Client: My target is an antibiotic biosynthesis monooxygenase from the Terrabacteria group. The site combines helices, loops and strands bearing aromatic side chains. My binder is an antibody Fv.

Target: MFSISFIFKPGTYDDEFRRLDAATLAVAESTEGYLGSETWWSDDRTVCNAVYYWADFAHLPDFAQATTHRAAKSAYDRWYGGYQVVVAEVRGAYGDGRLPHLTSPIAKVRRPLAARDG

Starting design: VH: QVQLVQSGAEVKKPGSSVKVSCRASGGTFSDYTISWVRQAPGQGLEWMGGINPLFGTTHYAQKFQGRVTITADASTSTAYMELSSLRSEDTAVYYCARTTYFSLNPLFPIPLGDDYWGQGTLVTVSS VL: AIRMTQSPSSVSASVGDRVTITCRASQSIDILLAWYQQKPGKAPKLLIYSADALESGVPSRFSGSGSGTDFTLTISSLQPEDFATYYCQQLLNLPWTFGPGTKVDIK

Modelled complex:
């Protein structure tokens, strides 16, 4: 399993962005090996971290194409105030079972130490 | 500026294989996907498969799975399509084409279509 | 695989006519549709991408519209060089299937 973060500063979005974003979501939902995503924001809502999960390396998108078309390069300058992509292989996951998560199929359940009678 | 030049026409016997080449110039070979599309005489276009030359990842239409092999050689900017176990219904013009993308999200680039095409390679399968 | 249909299969038209070709997908493909023009003995040429975006160098008499399952290619005033076969292609799901084509012939 891979965890991939697209971290970005949203700029000013318009109807063209919204149309293309909807098409991007449709592509995402039809991508083999894609398990789903979760979105996190900085407290002031100026930075978004969209975290995406993939089953294996063979289904990862080709990151070099992320900068491909003429409109693509213009789009990043037009609609984002910056971005970073972080690719990580998930080596393990654990939790207490009370928060459903996309890594739950491989997660181990742990009890908080504070819940023990001391 | 971008040009795709394919190998010449071939006449093949049933049961044999054919390997068609597609040499790209006038761009960065690894920046786009190479798709293979065929067209039987008097018929429409049929997408066969494609390759991303950067990572060597391939995708095949189920109809051709097991008979088609698509490869790329970045050092020569050349893609290849090999179709095995040829039948008479494989008689067609075989095109290579460059698939271009738009990337709003770098993880999910949107395919736009094939903006440059090779001239086509006629493969005739007859006994 | 997503099936693509086109209507009509052929049309006879005169220079100056408005020609409308439709394309339908068996399931939603959002805006992930391209239109191609193909003349006899030639490779296809990209006209429209993302349902309505005109490829560079394509005359403004060509336009596309639609999203979801129903799409239209329109030629506002047919010219002699527009007699060709037109194909749509969906680009949402592999395999990226083409429509069967629409032949535009001189009347």
């Amino acid at each position: 399993m891979f965890s991939i973060s697209f971290i970005f500063k949203p700029g000013t979005y318009d109807d063209e962005f919204r149309r293309l974003d909807a098409a991007t979501l449709a592509v995402a939902e039809s991508t083999e090996g894609y398990l789903g995503s979760e979105t996190w924001w900085s407290d002031d809502r100026t930075v978004c971290n969209a975290v995406y999960y993939w089953a294996d390396f063979a289904h990862l998108p080709d990151f070099a194409q992320a900068t491909t078309h003429r409109a693509a390069k213009s789009a990043y300058d037009r609609w984002y105030g910056g971005y970073q992509v972080v690719v990580a292989e998930v080596r393990g996951a654990y939790g207490d079972g009370r928060l459903p998560h996309l890594t739950s199929p491989i997660a181990k359940v742990r009890r908080p130490l504070a819940a023990r009678d001391g | 500026q971008v040009q795709l030049v394919q190998s010449g026409a071939e006449v093949k016997k049933p049961g044999s294989s054919v390997k068609v080449s597609c040499r790209a110039s006038g761009g960065t070979f690894s920046d786009y996907t190479i798709s293979w599309v065929r067209q039987a005489p008097g018929q429409g276009l049929e997408w066969m498969g494609g390759i991303n030359p950067l990572f060597g990842t391939t995708h095949y239409a189920q109809k051709f799975q097991g008979r088609v092999t698509i490869t790329a050689d970045a050092s020569t900017s050349t893609a290849y399509m090999e179709l095995s176990s040829l039948r008479s219904e494989d008689t067609a013009v075989y095109y290579c084409a460059r698939t271009t993308y738009f990337s709003l999200n770098p993880l999910f680039p949107i395919p736009l279509g094939d903006d440059y095409w090779g001239q086509g390679t006629l493969v005739t399968v007859s006994s | 695989a997503i099936r693509m249909t086109q209507s009509p299969s052929s049309v006879s038209a005169s220079v100056g006519d408005r020609v409308t070709i439709t394309c339908r997908a068996s399931q939603s493909i959002d805006i992930l549709l391209a239109w191609y023009q193909q003349k006899p003995g030639k490779a296809p040429k990209l006209l429209i991408y993302s349902a309505d975006a005109l490829e560079s160098g394509v005359p403004s008499r060509f336009s596309g519209s639609g999203s979801g399952t129903d799409f239209t290619l329109t030629i506002s005033s047919l010219q002699p060089e527009d007699f060709a076969t037109y194909y749509c292609q969906q680009l949402l799901n592999l395999p990226w299937t083409f429509g069967p084509g629409t032949k535009v012939d001189i009347k």

Consultant: Every structure and binding outcome here is computed, not measured. Numbering runs sequentially along each chain, without an antibody scheme.

Client: Heavy-chain Phe102 rests against target Leu20, Ala75 and Trp79. Is F102L predicted to be enhancing, neutral or detrimental for affinity?

Consultant: Detrimental. Leucine keeps Leu20 and reaches target Ala71, but loses Ala75 and Trp79. The ring probably spans this patch better.

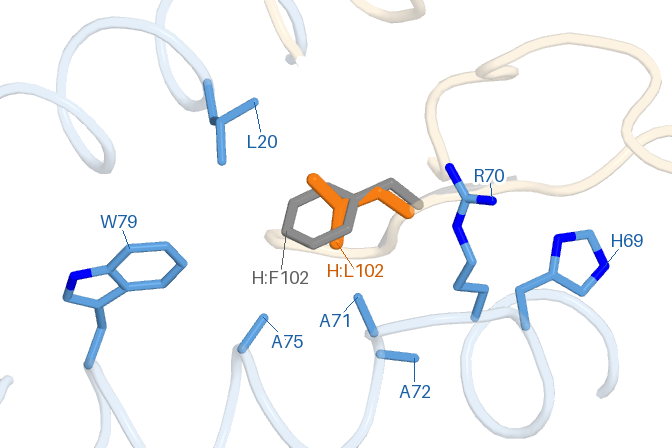
Heavy-chain F102L, old side chain gray and new orange, with target Leu20, Ala71, Ala75 and Trp79 in blue. Throughout, dashed lines are the polar contacts of just the one model drawn; the text follows the consensus of the predictions, so the two can differ.

Client: Heavy-chain Thr100 has no stable contact, while Tyr101 lies against target Gln65. Is modelled binding better or worse with T100D plus Y101L?

Consultant: Worse. Both new residues only graze target His69. Losing the packing on Gln65 may matter, though neither substitution is isolated.

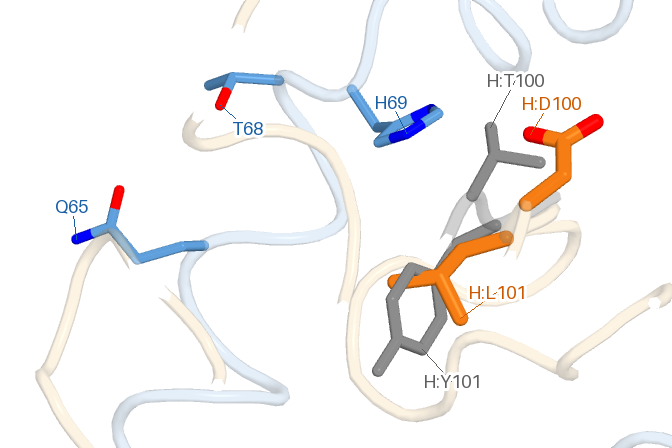
Heavy-chain T100D and Y101L with target Gln65, Thr68 and His69.

Client: Heavy-chain Leu104 touches target Phe17, Leu20, Asp21 and Trp79, and its backbone hydrogen-bonds to Tyr80. Your verdict on L104P: tighter, looser or the same?

Consultant: Tighter in the prediction, so this becomes the baseline. Proline retains those contacts and adds a backbone hydrogen bond to target Tyr76. Heavy-chain Ser103 loses a bond to Tyr76 but gains a backbone bond with target Ala66. Proline may stiffen CDR-H3 in a suitable shape.

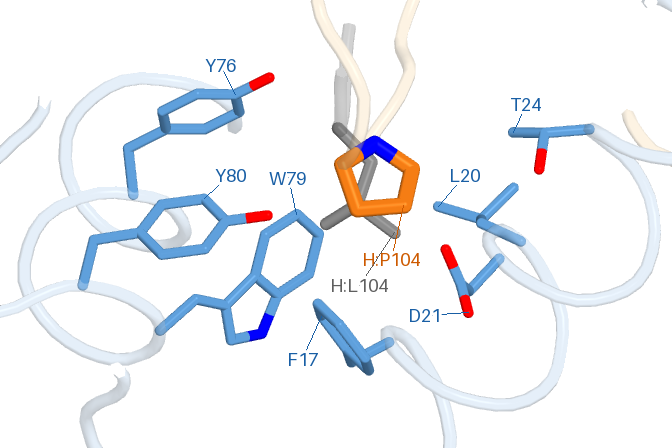
Heavy-chain L104P with target Phe17, Leu20, Tyr76 and Trp79.

Client: Heavy-chain Tyr101 now meets target Gln65 and the His69 backbone. Heavy-chain Phe108 contacts target Thr24, Val27, Ala28, Tyr34, Tyr52 and Trp54. How do you classify Y101F with F108L?

Consultant: Detrimental to predicted affinity. Phe101 keeps Gln65 but loses the backbone bond, and Leu108 gives up Val27, Tyr34 and Trp54. An underfilled aromatic pocket is plausible, but either substitution could contribute.

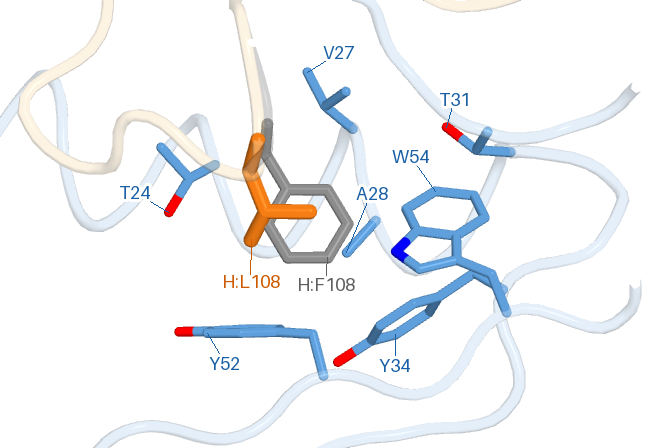
Heavy-chain F108L with target Val27, Tyr34, Tyr52 and Trp54.

Client: Another mutant pairs heavy-chain F108L, in that pocket, with P104L, removing the proline beside target Phe17 and Trp79. Better or worse than the baseline?

Consultant: Worse, as modelled. Leu104 lacks the backbone bond to target Tyr76, and Leu108 retains only Thr24 and Tyr52. Reversing a favorable substitution probably compounds the poorer filling.

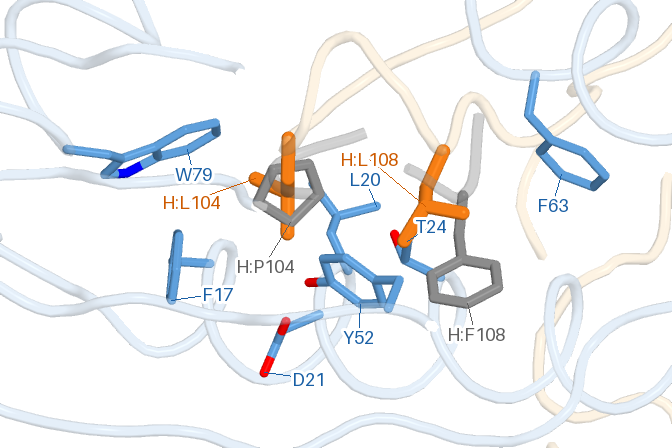
Heavy-chain P104L and F108L with target Phe17, Thr24, Tyr52 and Trp79.

Client: Heavy-chain Leu107 sits among target Ile4, Phe6, Tyr52, Trp54 and Phe63; light-chain Ala53 has no consistent partner. What is the verdict on heavy-chain L107I with light-chain A53T?

Consultant: Tighter predicted binding, and both join L104P in the baseline. Ile107 keeps those neighbors and adds target Val85, while Thr53 just brushes target Arg19. Isoleucine's branching may fit the hydrophobic pocket better, but the gain belongs to the pair.

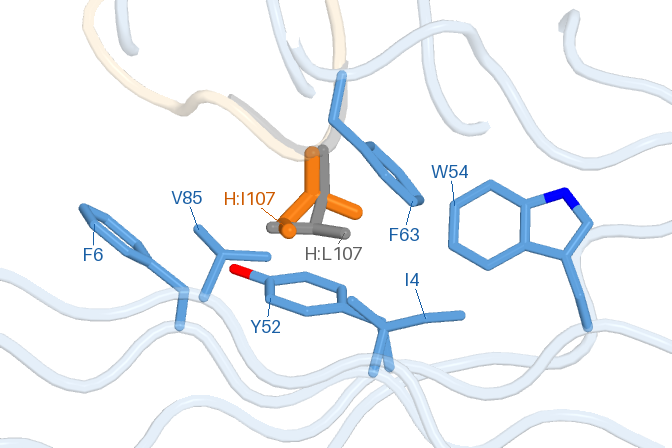
Heavy-chain L107I with target Ile4, Phe6, Trp54 and Val85.

Client: Heavy-chain Asn105 hydrogen-bonds to target Tyr52, and heavy-chain Ile110 touches target Leu20, Ala23 and Thr24. Is N105L with I110M enhancing, neutral or detrimental?

Consultant: Strongly detrimental in the prediction. Leu105 contacts target Phe6, Thr24 and Tyr52 without the hydrogen bond, Met110 loses Thr24, and heavy-chain Pro104 loses its bond to target Tyr76. Greasy contact may be a poor replacement for a polar anchor, though methionine could share the blame.

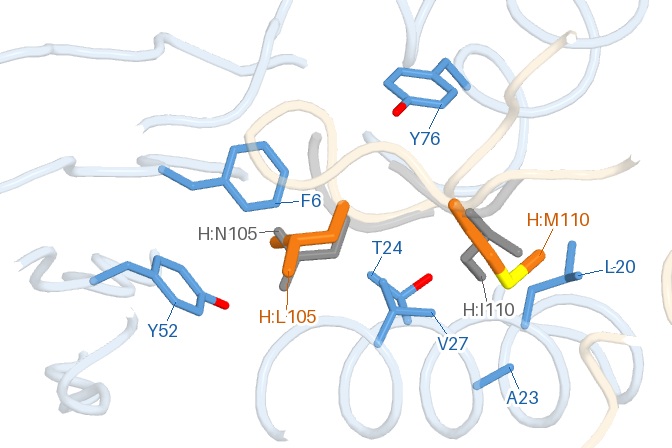
Heavy-chain N105L and I110M with target Phe6, Leu20, Thr24 and Tyr52.

Client: Does heavy-chain N105S alone, replacing that same partner of target Tyr52, leave binding better or worse?

Consultant: Far worse, by prediction. Serine touches target Phe6 and bonds to Tyr76 through its backbone, but the Tyr52 bond disappears and the antibody shifts. Although polar, serine is probably too short to stand in for asparagine.

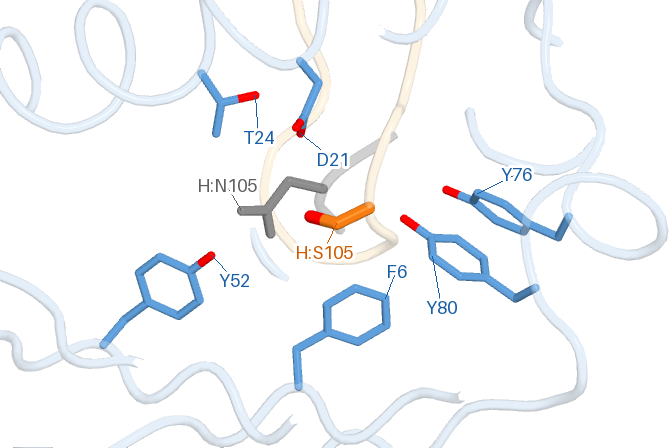
Heavy-chain N105S with target Phe6, Tyr52 and Tyr76.

Client: Light-chain Asp30, in CDR-L1, lies against target Ala23 and Ala26. Is D30F tighter, looser or the same?

Consultant: Looser, as computed. Phenylalanine keeps only Ala26, and both heavy-chain Phe108 and light-chain Leu92 lose target Val27. The ring may be too bulky for this helix face.

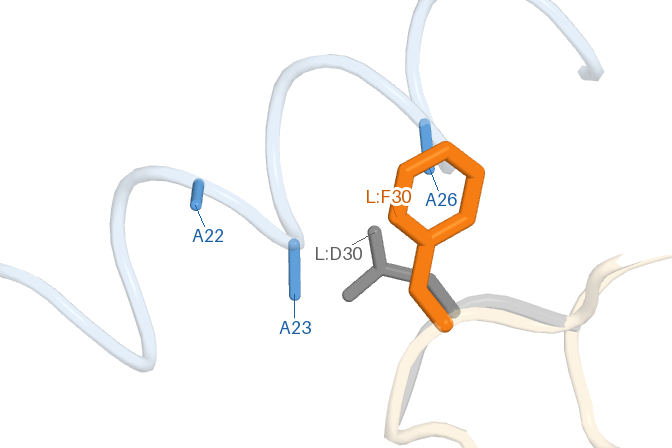
Light-chain D30F with target Ala22, Ala23 and Ala26.

Client: Light-chain Ile31 touches target Arg19 and Ala23. How would you classify I31L?

Consultant: Neutral for predicted affinity, so the baseline stays. Leucine keeps both and adds target Leu20. A similar aliphatic side chain seems to serve equally well, and extra contact need not help.

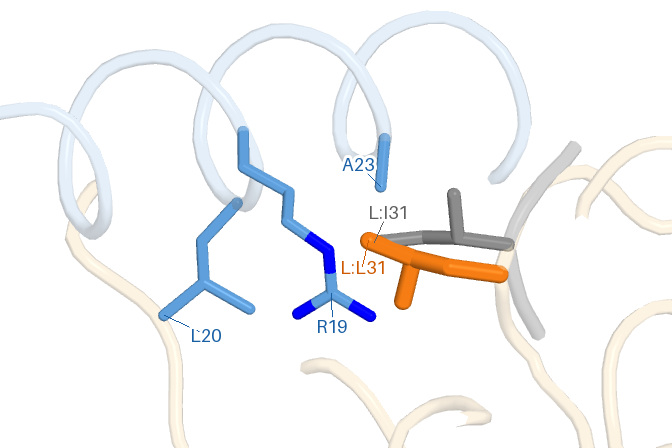
Light-chain I31L with target Arg19, Leu20 and Ala23.

Client: Heavy-chain Ser103 makes backbone hydrogen bonds to target Ala66 and Tyr76. Is S103M better or worse?

Consultant: Worse in the model. Methionine leans on target Thr68, Ala72 and Tyr76, but both bonds vanish and the binder repositions. A small residue probably lets the backbone approach closely.

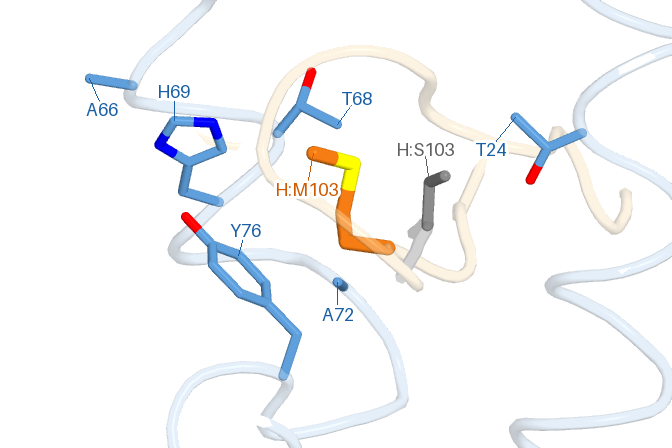
Heavy-chain S103M with target Ala66, Thr68, Ala72 and Tyr76.

Client: Heavy-chain Tyr32, in CDR-H1, skims target Gln65 and Thr68. Your verdict on Y32V?

Consultant: About the same predicted binding, and it is not carried forward. Valine only skims Gln65, suggesting that this edge position contributes little.

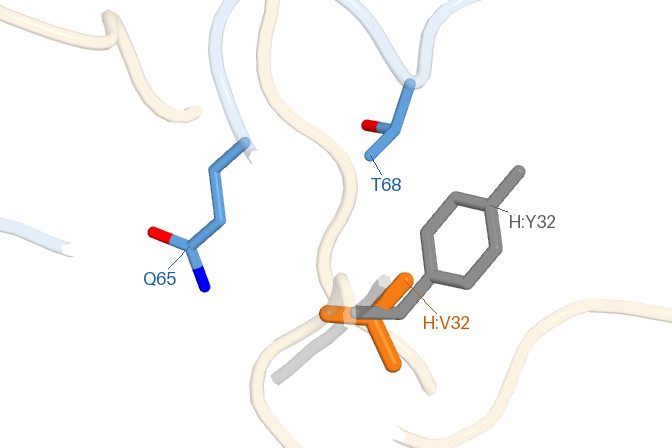
Heavy-chain Y32V with target Gln65 and Thr68.

Client: Heavy-chain Leu112 meets target His69, and light-chain Ile31 meets target Arg19 and Ala23. Is heavy-chain L112F with light-chain I31P enhancing, neutral or detrimental?

Consultant: Detrimental, as modelled. Phe112 keeps His69, but Pro31 loses Arg19, and light-chain Asp30 loses target Ala23 and Ala26. Proline may distort CDR-L1, although the two effects cannot be separated.

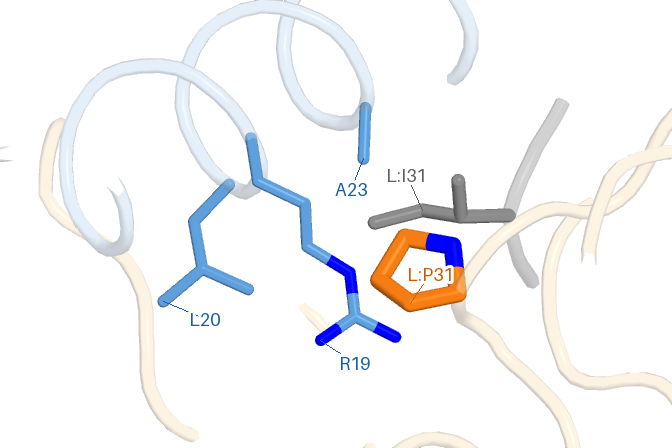
Light-chain I31P with target Arg19, Leu20 and Ala23.

Client: In the baseline, heavy-chain Phe102 contacts target Leu20, His69, Ala71, Ala72 and Trp79. Does F102W bind better or worse?

Consultant: Worse, the prediction says. Tryptophan keeps them all and adds target Ala75, while heavy-chain Phe108 loses target Val27. The contacts do not clearly explain the decline.

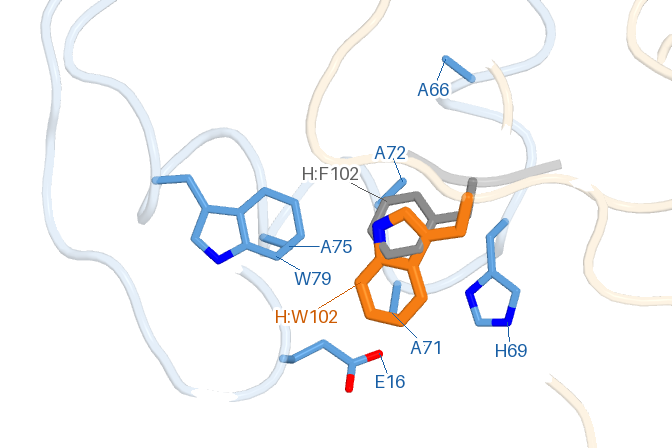
Heavy-chain F102W with target His69, Ala71, Ala75 and Trp79.

Client: Heavy-chain Tyr101 rests on target Gln65, and heavy-chain Pro104 bonds through its backbone to target Tyr76 and Tyr80. Is Y101L with P104I tighter, looser or the same?

Consultant: Looser by prediction, with an altered pose. Leu101 merely grazes target Ala71, while Ile104 preserves proline's packing but loses the Tyr76 bond. Lost aromatic contact and a more flexible loop could both contribute.

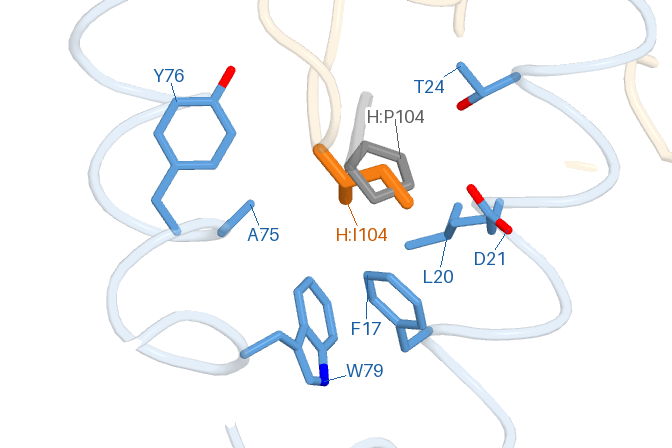
Heavy-chain P104I with target Phe17, Leu20, Tyr76 and Trp79.

Client: Heavy-chain Asp115 has no lasting target contact; light-chain Asp30 touches target Ala23 and Ala26. How do you classify heavy-chain D115Y with light-chain D30F?

Consultant: Detrimental to computed affinity. Tyr115 finds no steady partner, and Phe30 again keeps only Ala26. D30F is unfavorable alone, so it may account for this.

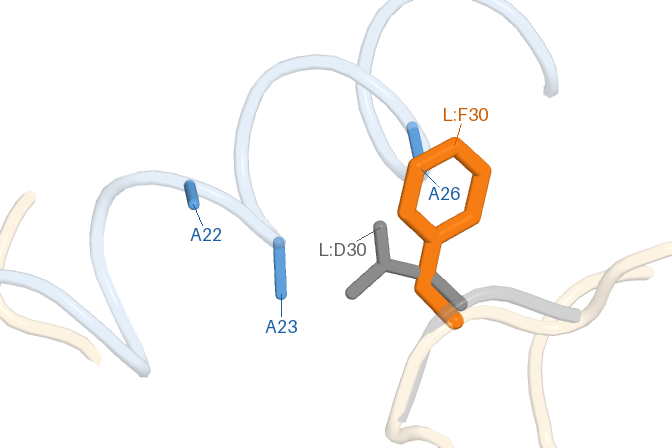
Light-chain D30F beside target Ala22, Ala23 and Ala26.

Client: Heavy-chain Phe102 covers the patch around target Leu20 and Trp79, and heavy-chain Ile107 fills the pocket by target Ile4, Phe6 and Val85. Is F102D with I107Y better or worse?

Consultant: Far worse in the prediction, with no reliable placement from which to read contacts. A charge on a largely nonpolar patch and a large ring in a snug pocket are both plausible causes.

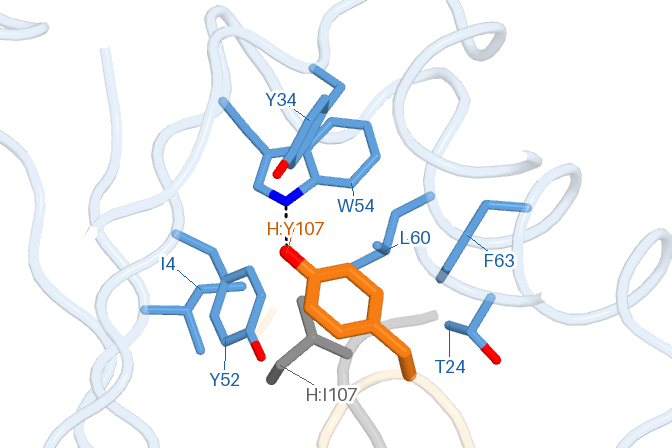
Heavy-chain I107Y with target Ile4, Tyr52, Trp54 and Phe63.

Client: Which design comes out best overall?

Consultant: The one carrying heavy-chain L104P and L107I with light-chain A53T. It is predicted to bind better than the start, and its interface is modelled with confidence.

Final design: VH: QVQLVQSGAEVKKPGSSVKVSCRASGGTFSDYTISWVRQAPGQGLEWMGGINPLFGTTHYAQKFQGRVTITADASTSTAYMELSSLRSEDTAVYYCARTTYFSPNPIFPIPLGDDYWGQGTLVTVSS VL: AIRMTQSPSSVSASVGDRVTITCRASQSIDILLAWYQQKPGKAPKLLIYSADTLESGVPSRFSGSGSGTDFTLTISSLQPEDFATYYCQQLLNLPWTFGPGTKVDIK

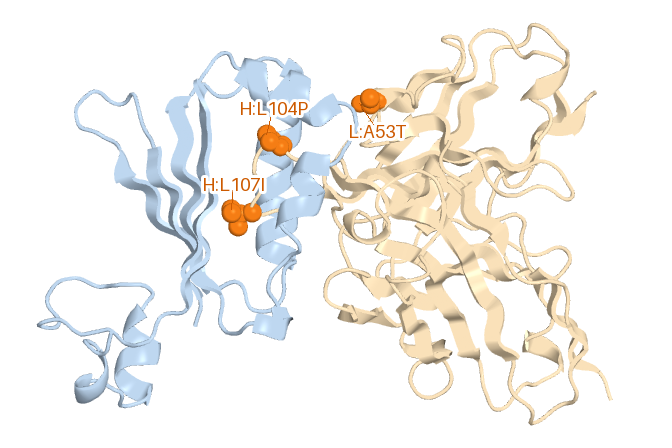
The final complex, target pale blue and binder pale orange, with side chains that differ from the start as orange spheres.

Client: So what does this target want from a binder?

Consultant: The predictions favor an interface carried by heavy-chain CDR-H3. They prefer phenylalanine at 102 over leucine or tryptophan, a small serine at 103, proline at 104, and asparagine at 105 to hydrogen-bond with target Tyr52. Branched aliphatic Ile107 and aromatic Phe108 appear to suit the pockets around target Tyr52 and Trp54, though that evidence comes from paired substitutions.

On the light chain, they favor compact Asp30 and an aliphatic residue at 31 along the target helix. Light-chain Asp52 and Glu55 form salt bridges to target Arg19 and Arg70, respectively, but their importance is untested.

They discourage bulk at heavy-chain 103 or light-chain 30, leucine or serine in place of heavy-chain Asn105, and, more tentatively, removing the rings at heavy-chain 101 and 108. Here, trading the loop's hydrogen bonds for extra hydrophobic contact is predicted to weaken binding.